# Fitting a minibinder to a cyclic nucleotide-binding protein

A phenylalanine, with one tyrosine beside it and another a helical turn away, marks the middle of this binding site. The target is a cyclic nucleotide-binding domain-containing protein from the FCB group of bacteria, and the binder is an 81-residue miniprotein. All structures and binding effects here come from computation and would take experiments to confirm.

Target sequence: MSDDKMLKGHDVFRSLSVDQAKELSRFSSVKQFMANETIFEYNDAAGHVYMLMEGLVNLRLPATEQDFSLVISRIEKGELFGLSPLLDSERYTATAQCVESTEVLSIEAKPFRELLRNNCMVDFNMMNQVADIYFNRYIDVLKNLQGVVGQISLIR

Starting binder: MEEEILKIIDELYDEFIEDLQFYLNFVKDKVTNPELAKEVEEFKDKVVKTLRSADEDNMVEVMEEVLEAVKEFVKKIKEDQ

In silico complex, binder last:
């Protein structure tokens, strides 16, 4: 499994100065969740970016008419998720659900984007990295769904 | 069941296009040079048209090609800014 498919908080935060790290803490807070709790839902207004500190989180798409929910990514310790607002998207495009007891760093998206914008090392390179991860999740899900449809057609 | 999965595919494909437009608008807003901003707008229109012309047989291949083109385009915009 390729590690460059996930955005690590370490990679983003190591480029910050001491003053920038202090500023980050001003718009961040630690949040705790129990197993099976939802951090954000598909189509919620996207106001925060999250880093997983402890526990395990699934990103999943909602079922439309069946109790069928696709897990499109599993978020592990140190990884960032809820990335929509970094792409200036107004809404989350997945549901983040805790698999177990979970602790996250909740980061206000707007000031975080401004902090990253002022660090020129992260601005465009991070945008491409986020875009690569984000859009490949759509592609991978569509590939899997087309495979399922193909199997149904062969059975009939 | 099969028709419901096909509907989900169509919805996800539309969401991919919408999010890609948001992303390219975001890139355009970071560009200060008006000629580069026009290039971003023209590129956005081209990739959206390409994505909307895809069919069920090639939509994933088109998505992959467009994403690579977008990443290369954003690198070019960075270098030209």
């Amino acid at each position: 499994m390729s590690d460059d498919k996930m955005l690590k908080g370490h990679d983003v935060f190591r480029s910050l100065s001491v003053d920038q790290a202090k500023e980050l803490s001003r718009f961040s807070s630690v949040k705790q969740f129990m197993a099976n709790e939802t951090i954000f839902e598909y189509n919620d207004a996207a106001g925060h970016v999250y880093m997983l500190m402890e526990g395990l989180v699934n990103l999943r798409l909602p079922a439309t008419e069946q109790d069928f929910s696709l897990v499109i990514s599993r978020i592990e310790k140190g990884e960032l998720f809820g990335l929509s607002p970094l792409l200036d998207s107004e809404r989350y495009t997945a549901t983040a659900q805790c698999v177990e007891s979970t602790e996250v760093l909740s980061i206000e998206a707007k000031p975080f984007r401004e902090l990253l914008r002022n660090n020129c090392m992260v601005d465009f390179n991070m945008m491409n990295q986020v875009a690569d991860i984000y859009f490949n999740r759509y592609i991978d899900v569509l590939k899997n769904l087309q495979g399922v449809v193909g199997q149904i057609s062969l059975i009939r | 069941m099969e028709e419901e999965i096909l509907k989900i595919i169509d919805e996800l494909y539309d969401e991919f296009i919408e999010d890609l437009q948001f992303y390219l608008n975001f890139v355009k807003d970071k560009v200060t040079n008006p000629e580069l901003a026009k290039e971003v707008e023209e590129f956005k229109d081209k990739v959206v048209k390409t994505l909307r012309s895809a069919d069920e047989d090639n939509m994933v291949e088109v998505m992959e090609e467009v994403l690579e083109a977008v990443k290369e385009f954003v690198k070019k915009i960075k270098e030209d800014q």

That central target residue is Phe135, and the binder's first and third helices lie against the surface around it. Every mutation is in the binder, and each mutant is compared with the incumbent, the best design so far.

## 1. What do I8M and F22M do together?

Prediction: Binding is expected to stay about the same, so the incumbent remains. Both positions are marginal to the first helix's interface. Binder Ile8 grazes target Thr64 and Leu145, and Met8 only Leu145. Binder Phe22 brushes target Leu87 and Asp88, whereas Met22 brushes Ser89. One faint contact seems as good as another.

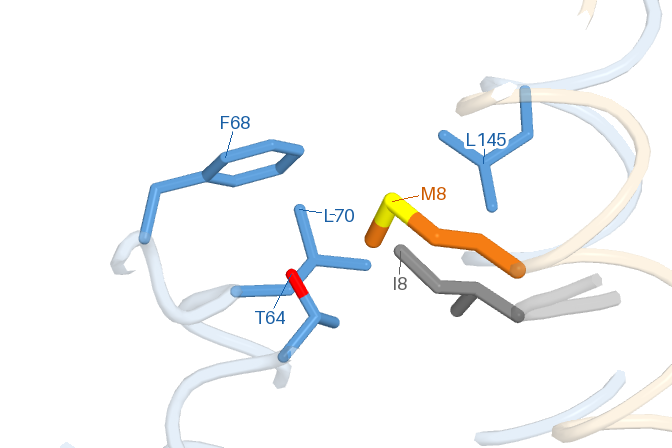
I8M near target Thr64 and Leu145, with the old side chain in gray, the new in orange and target residues in blue. The close-ups each come from a single predicted structure, whose polar contacts are dashed; the text follows the consensus of the predictions, so the two can differ.

## 2. How does D29E fare?

Prediction: No real change in binding is expected, and the mutation is dropped. Binder Asp29 has no lasting target contact. The longer glutamate forms a salt bridge with target Arg117 but also nears the negative Asp88, so attraction and repulsion may cancel.

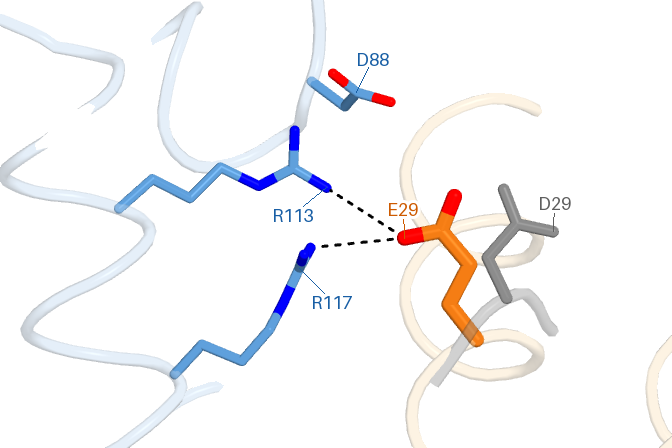
D29E with target Asp88, Arg113 and Arg117.

## 3. What follows from Y13F and M59N?

Prediction: This mutant is predicted to bind much like the incumbent, which stays. Binder Phe13 rests against target Leu142 just as tyrosine does, suggesting that the hydroxyl is dispensable. In the third helix, Asn59 gives up methionine's faint touch on target Leu142 and Gln146, at little apparent cost.

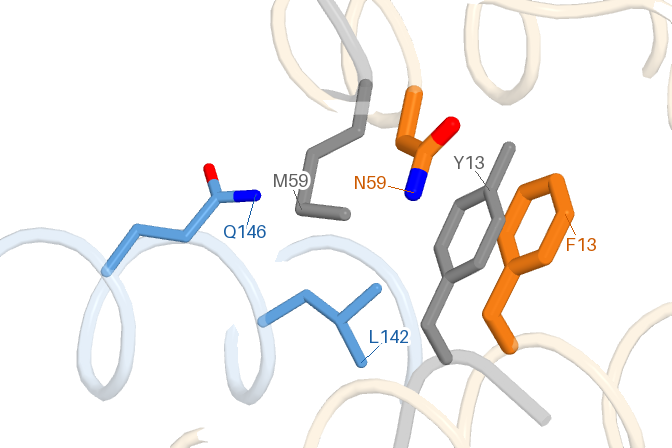
Y13F and M59N with target Leu142 and Gln146.

## 4. What is the effect of E2I?

Prediction: It is expected neither to help nor to hurt, and is not kept. Binder Glu2 lies against target Val149 and Ile152, while isoleucine meets only Ile152. A hydrophobic residue might seem the natural partner, but this tip of the helix may be too exposed to benefit.

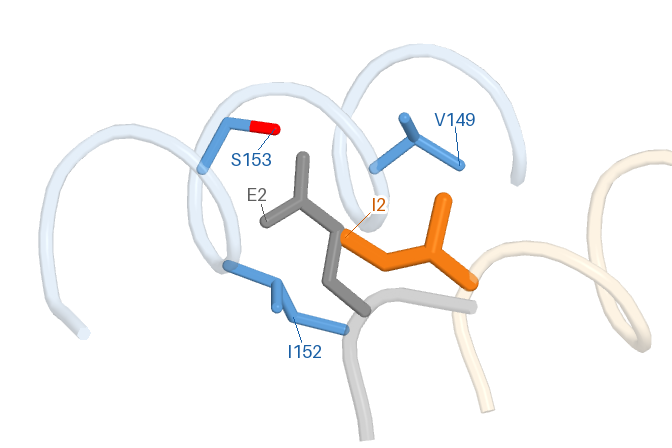
E2I with target Val149, Ile152 and Ser153.

## 5. What happens with L20K and L67S?

Prediction: The mutant is predicted to bind far worse and is rejected. Binder Leu20 and Leu67 press against target Phe135 from the first and third helices. With lysine and serine there, no reliable bound arrangement emerges. A charge and a small polar group probably make poor surroundings for the ring, and may also weaken the binder's core, though their separate effects are unknown.

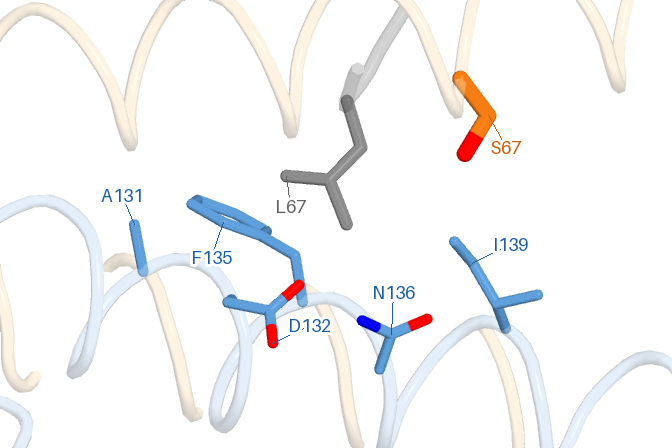
L67S, overlaid on the earlier design's pose, with target Ala131, Phe135 and Ile139.

## 6. What does Y23F do?

Prediction: The mutant is predicted to bind better and becomes the incumbent. Binder Tyr23 sits among target Leu87, Met127, Ala131 and Phe135, hydrogen bonding to Asn128 and the Met127 backbone. Phenylalanine keeps the nonpolar contacts and loses those bonds. In so hydrophobic a pocket, the bonds may not repay the cost of stripping water from the hydroxyl.

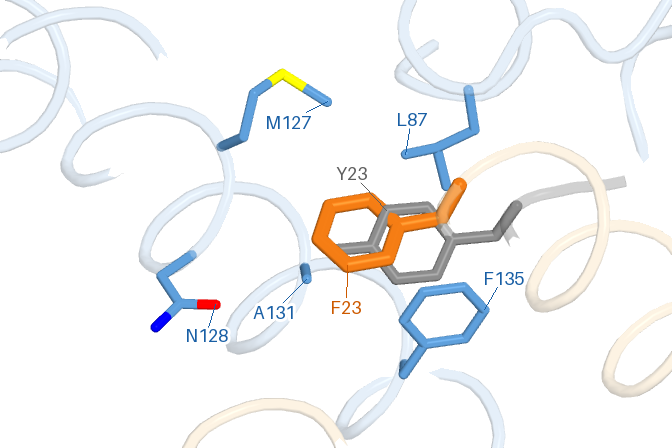
Y23F with target Leu87, Met127, Asn128, Ala131 and Phe135.

## 7. How do F26W and D29E fare together?

Prediction: The pair is expected to help, and both are carried forward. Binder Phe26 touches target Leu116 and Met127, and the broader tryptophan adds Leu87 and Arg117. Binder Glu29 just reaches Arg117, where aspartate makes no steady contact. Since D29E alone was neutral earlier, the larger ring is the likelier source, although F26W is never tested alone.

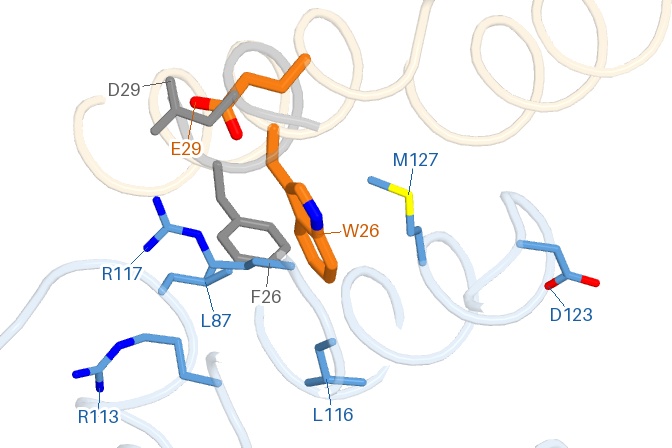
F26W and D29E with target Leu87, Leu116, Arg117 and Met127.

## 8. What comes of F16H, D19S and F22Y?

Prediction: Binding is predicted to be worse, so all three are dropped. Binder His16 trades phenylalanine's contact with target Ile139 for Tyr134. Binder Ser19 loses aspartate's hydrogen bonds to target Tyr134 and Tyr138, while Tyr22 gains one to Arg117. That new bond perhaps cannot offset a more polar ring and lost bonds near the center of the site.

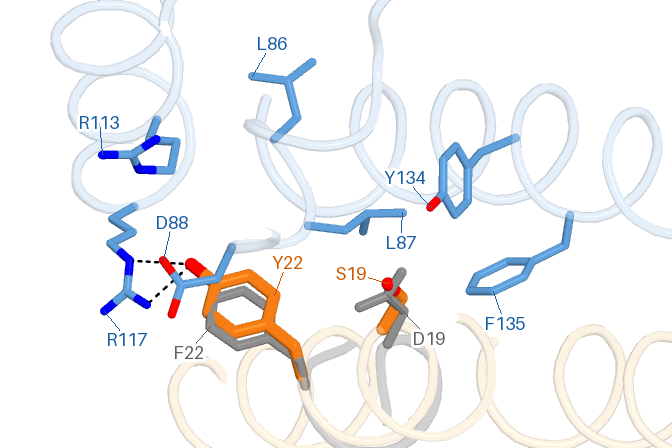
D19S and F22Y with target Leu87, Arg117, Tyr134 and Phe135.

## 9. What about F22V with W26Y?

Prediction: These mutations are expected to hurt and are discarded. Binder Phe22 lies against target Leu87, Asp88 and Arg117, but valine only skims the first two. Binder Tyr26 keeps target Met127 while losing tryptophan's reach to Leu87, Leu116 and Arg117. Shrinking both side chains plausibly leaves this patch underfilled.

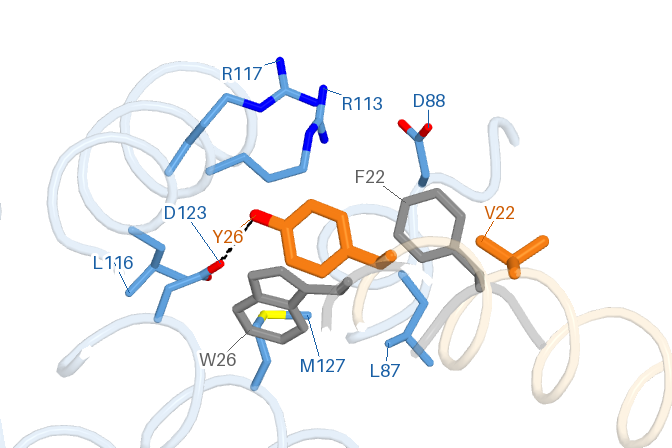
W26Y and F22V with target Leu87, Leu116, Arg117 and Met127.

## 10. What is the effect of F23M?

Prediction: The mutant is predicted to bind worse, and phenylalanine stays. Binder Met23 still meets target Met127 and Ala131 but no longer Phe135. Hydrophobicity alone appears insufficient here: a flexible chain may not fill the space as a flat ring does.

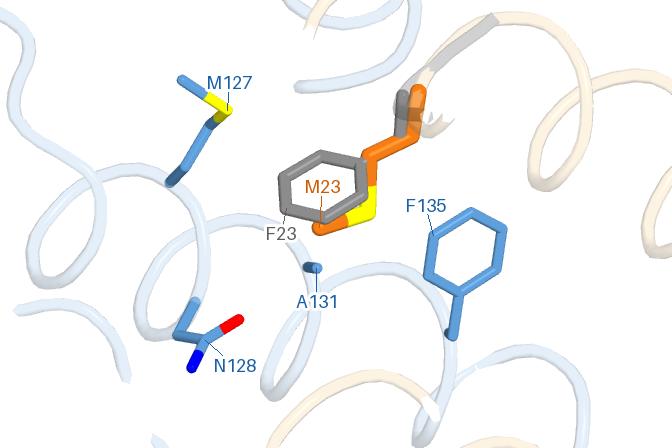
F23M with target Met127, Ala131 and Phe135.

## 11. What do D19E, F22N and K30A do?

Prediction: Better binding is predicted, and this mutant takes over as incumbent. Binder Glu19 keeps the hydrogen bond to target Tyr134, exchanges the one to Tyr138 for Ser89, and reaches Thr93. Binder Asn22 also bonds to Ser89 and still touches Leu87, leaving Asp88 and Arg117.

Binder Ala30 gives up lysine's bonds to the target backbone at Asn119 and Val122, and nestles against Val122, Phe124 and Met127. Polar partners for Ser89 and a snug methyl group could each contribute, but their shares cannot be separated.

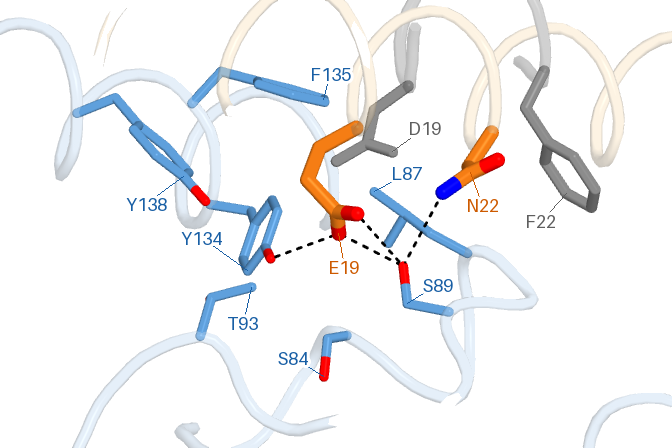
D19E and F22N with target Leu87, Ser89, Thr93 and Tyr134.

## 12. How does M63A fare?

Prediction: Binding should be essentially unchanged, and the incumbent stands. Binder Met63 in the third helix contacts target Tyr138, Ile139 and Leu142, while alanine retains only Ile139. The contacts do not explain why this loss is tolerated.

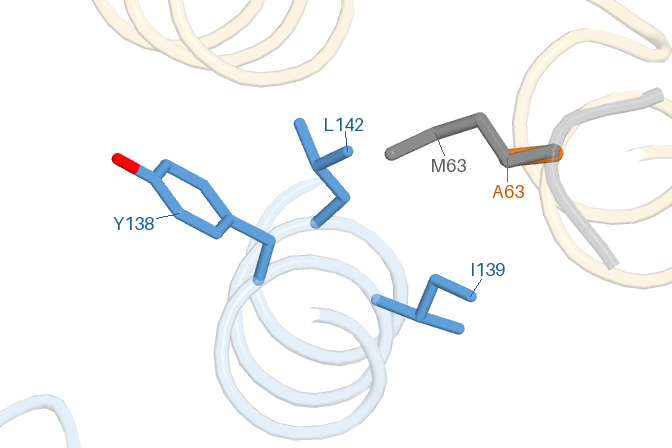
M63A with target Tyr138, Ile139 and Leu142.

## 13. What follows from F23M, E64Q and V74A?

Prediction: The combination is expected to hurt greatly and is rejected. Binder Met23 again loses target Phe135. Binder Gln64 stays against target Ile139 without glutamate's salt bridge to Lys143, and Ala74 hardly reaches Phe124 and Asn128, which valine covers. F23M probably contributes, given its earlier result, and the third-helix mutations may add to the loss.

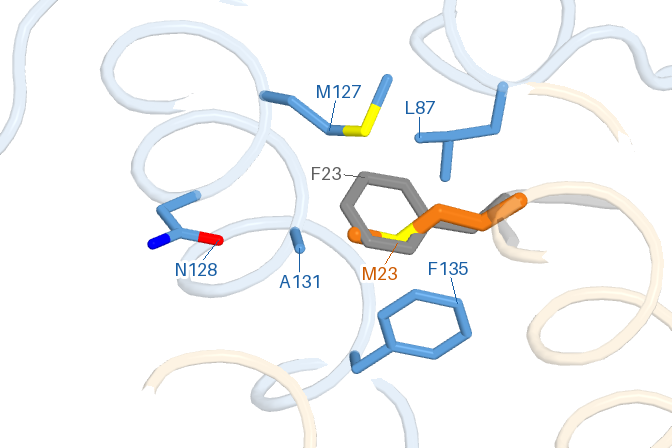
F23M with target Leu87, Met127, Ala131 and Phe135.

## 14. What does F23Y do in this incumbent?

Prediction: Far worse binding is predicted, so binder Phe23 remains. Tyrosine keeps the same nonpolar neighbors and adds a hydrogen bond to target Asn128. Meanwhile binder Asn22 loses target Leu87 and Ser89, and binder Trp26 loses target Leu86. Accommodating the hydroxyl may shift this part of the helix, a second sign that the pocket prefers a plain ring.

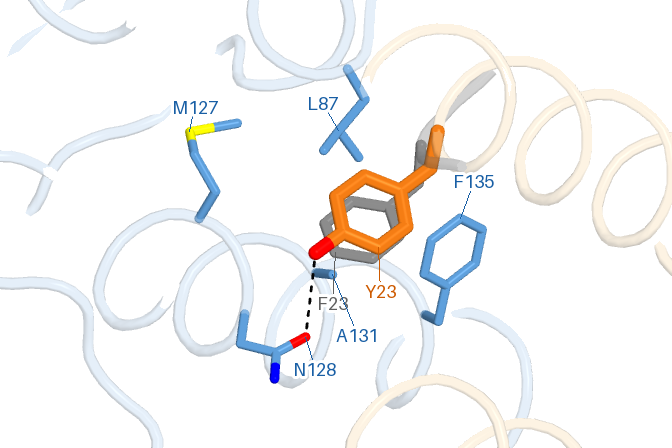
F23Y with target Leu87, Met127, Asn128 and Phe135.

## 15. What happens with W26F, A30W and Q81F?

Prediction: This mutant is predicted to bind much worse and is set aside. Binder Trp26 now spans target Leu86, Arg113, Met127 and Val130, of which phenylalanine keeps only Met127. Binder Trp30 exchanges alanine's contact with target Val122 for Arg117 and Asp123. At the binder's end, Phe81 touches target Phe124 as glutamine does. Bulk at position 30 seems a poor substitute for bulk at 26.

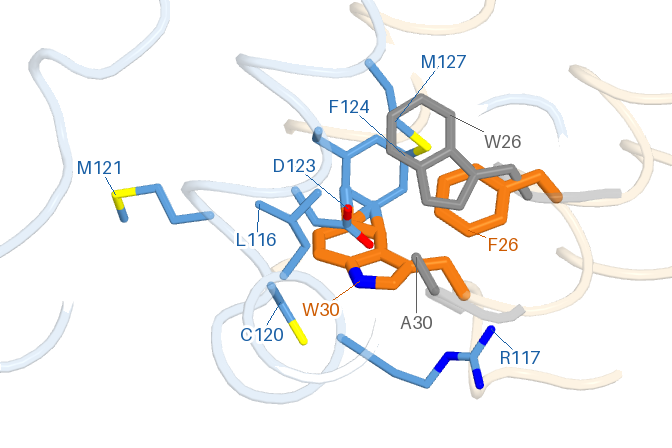
W26F and A30W with target Arg117, Asp123, Phe124 and Met127.

## 16. What is the effect of E64N?

Prediction: Little difference in binding is expected, and the mutation is not adopted. Binder Asn64 keeps glutamate's contact with target Ile139 but loses the salt bridge to Lys143. That bridge evidently adds little, perhaps because water competes for both charges, which makes E64Q a less likely cause of mutant 13's decline.

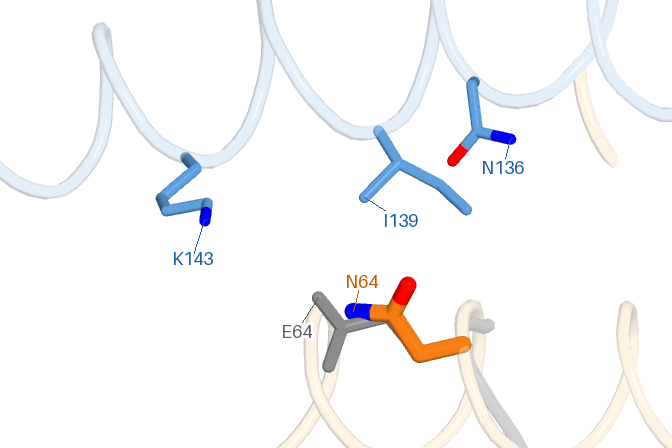
E64N with target Asn136, Ile139 and Lys143.

## 17. What comes of M1S, E19D and A30K?

Prediction: Together they are expected to hurt, and none is kept. Binder Ser1 loses methionine's faint contacts with target Gln66, Phe68 and Ile152. Binder Asp19 bonds to target Ser89, Tyr134 and Tyr138 but falls short of Thr93, while Lys30 trades target Val122 for a backbone bond to Asn119. Since position 1 is peripheral, the result suggests that Glu19, Ala30 or both matter, despite making fewer hydrogen bonds.

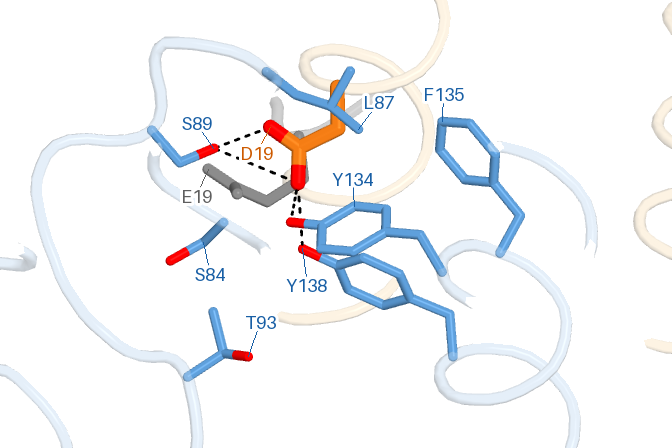
E19D with target Ser89, Thr93, Tyr134 and Tyr138.

## 18. How does W26V fare?

Prediction: The mutant is predicted to bind far worse and is discarded. Binder Trp26 fits among target Leu86, Arg113, Met127 and Val130, and with valine the complex cannot be modelled with confidence. The short, branched side chain presumably leaves a gap. This single mutation is the most direct evidence for a large ring here.

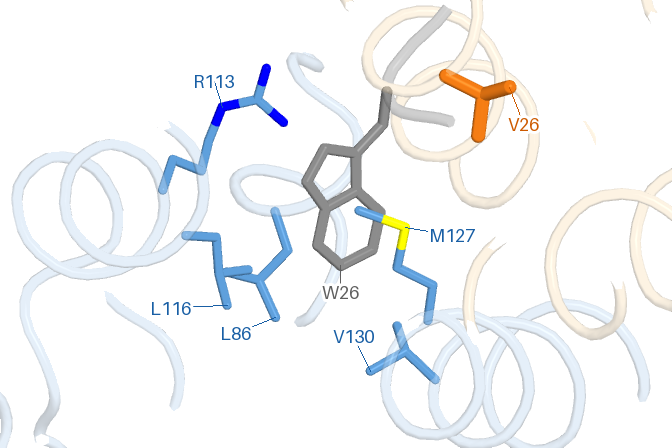
W26V, overlaid on the earlier design's pose, with target Leu86, Arg113, Met127 and Val130.

## 19. What do E19Y, A30M and V74Y do?

Prediction: A large loss in binding is expected, and the incumbent holds. Binder Tyr19 adds contact with target Leu87 and keeps the Ser89 hydrogen bond, but loses the one to Tyr134. Binder Met30 swaps target Val122 for Asp123, and Tyr74 gains Met127 and a bond to the Phe124 backbone. Binder Asn22 loses Ser89 and Trp26 loses Val130, so the added bulk may unsettle an already close fit.

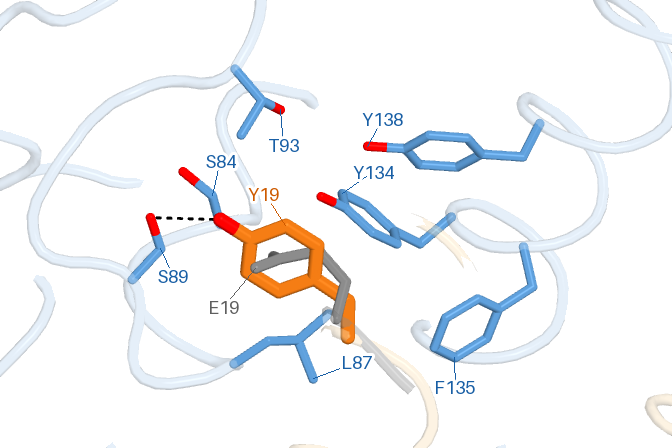
E19Y with target Leu87, Ser89, Thr93, Tyr134 and Phe135.

## The resulting design

The best design overall is mutant 11, carrying D19E, F22N, Y23F, F26W, D29E and K30A. It is predicted to bind far better than the starting design, with a confidently modelled interface.

Final binder: MEEEILKIIDELYDEFIEELQNFLNWVKEAVTNPELAKEVEEFKDKVVKTLRSADEDNMVEVMEEVLEAVKEFVKKIKEDQ

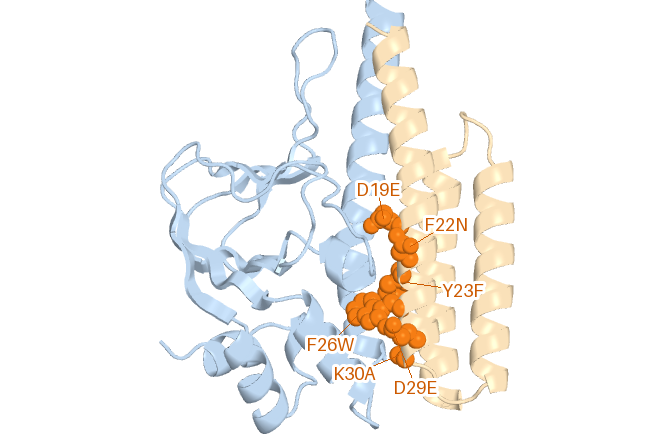
The whole final complex, with the target in pale blue, the binder in pale orange and side chains that differ from the start as orange spheres.

## What does this target want from a binder?

The predictions favor nonpolar cover for target Phe135, supplied by binder Phe16, Leu20, Phe23 and Leu67. The clearest preferences are phenylalanine at binder position 23, over tyrosine or methionine, and tryptophan at 26, reaching toward target Leu86, Met127 and Val130.

Around these, the predictions favor a set of residues adopted together: binder Glu19 and Asn22 as polar partners for target Ser89, with Glu19 also bonding to Tyr134, and a small Ala30 against target Val122 and Phe124. Binder Glu29 pairs with target Arg113 and Arg117 in the final model, though its own benefit is unproven. Binder positions 2, 8, 13, 59, 63 and 64 tolerate the substitutions seen in the neutral mutants.

The computed outcomes argue against polar replacements for the leucines at Phe135, a smaller residue at binder position 26, and adding bulk at 19, 30 and 74 together. Above all, they discourage giving up a close nonpolar fit for an extra hydrogen bond.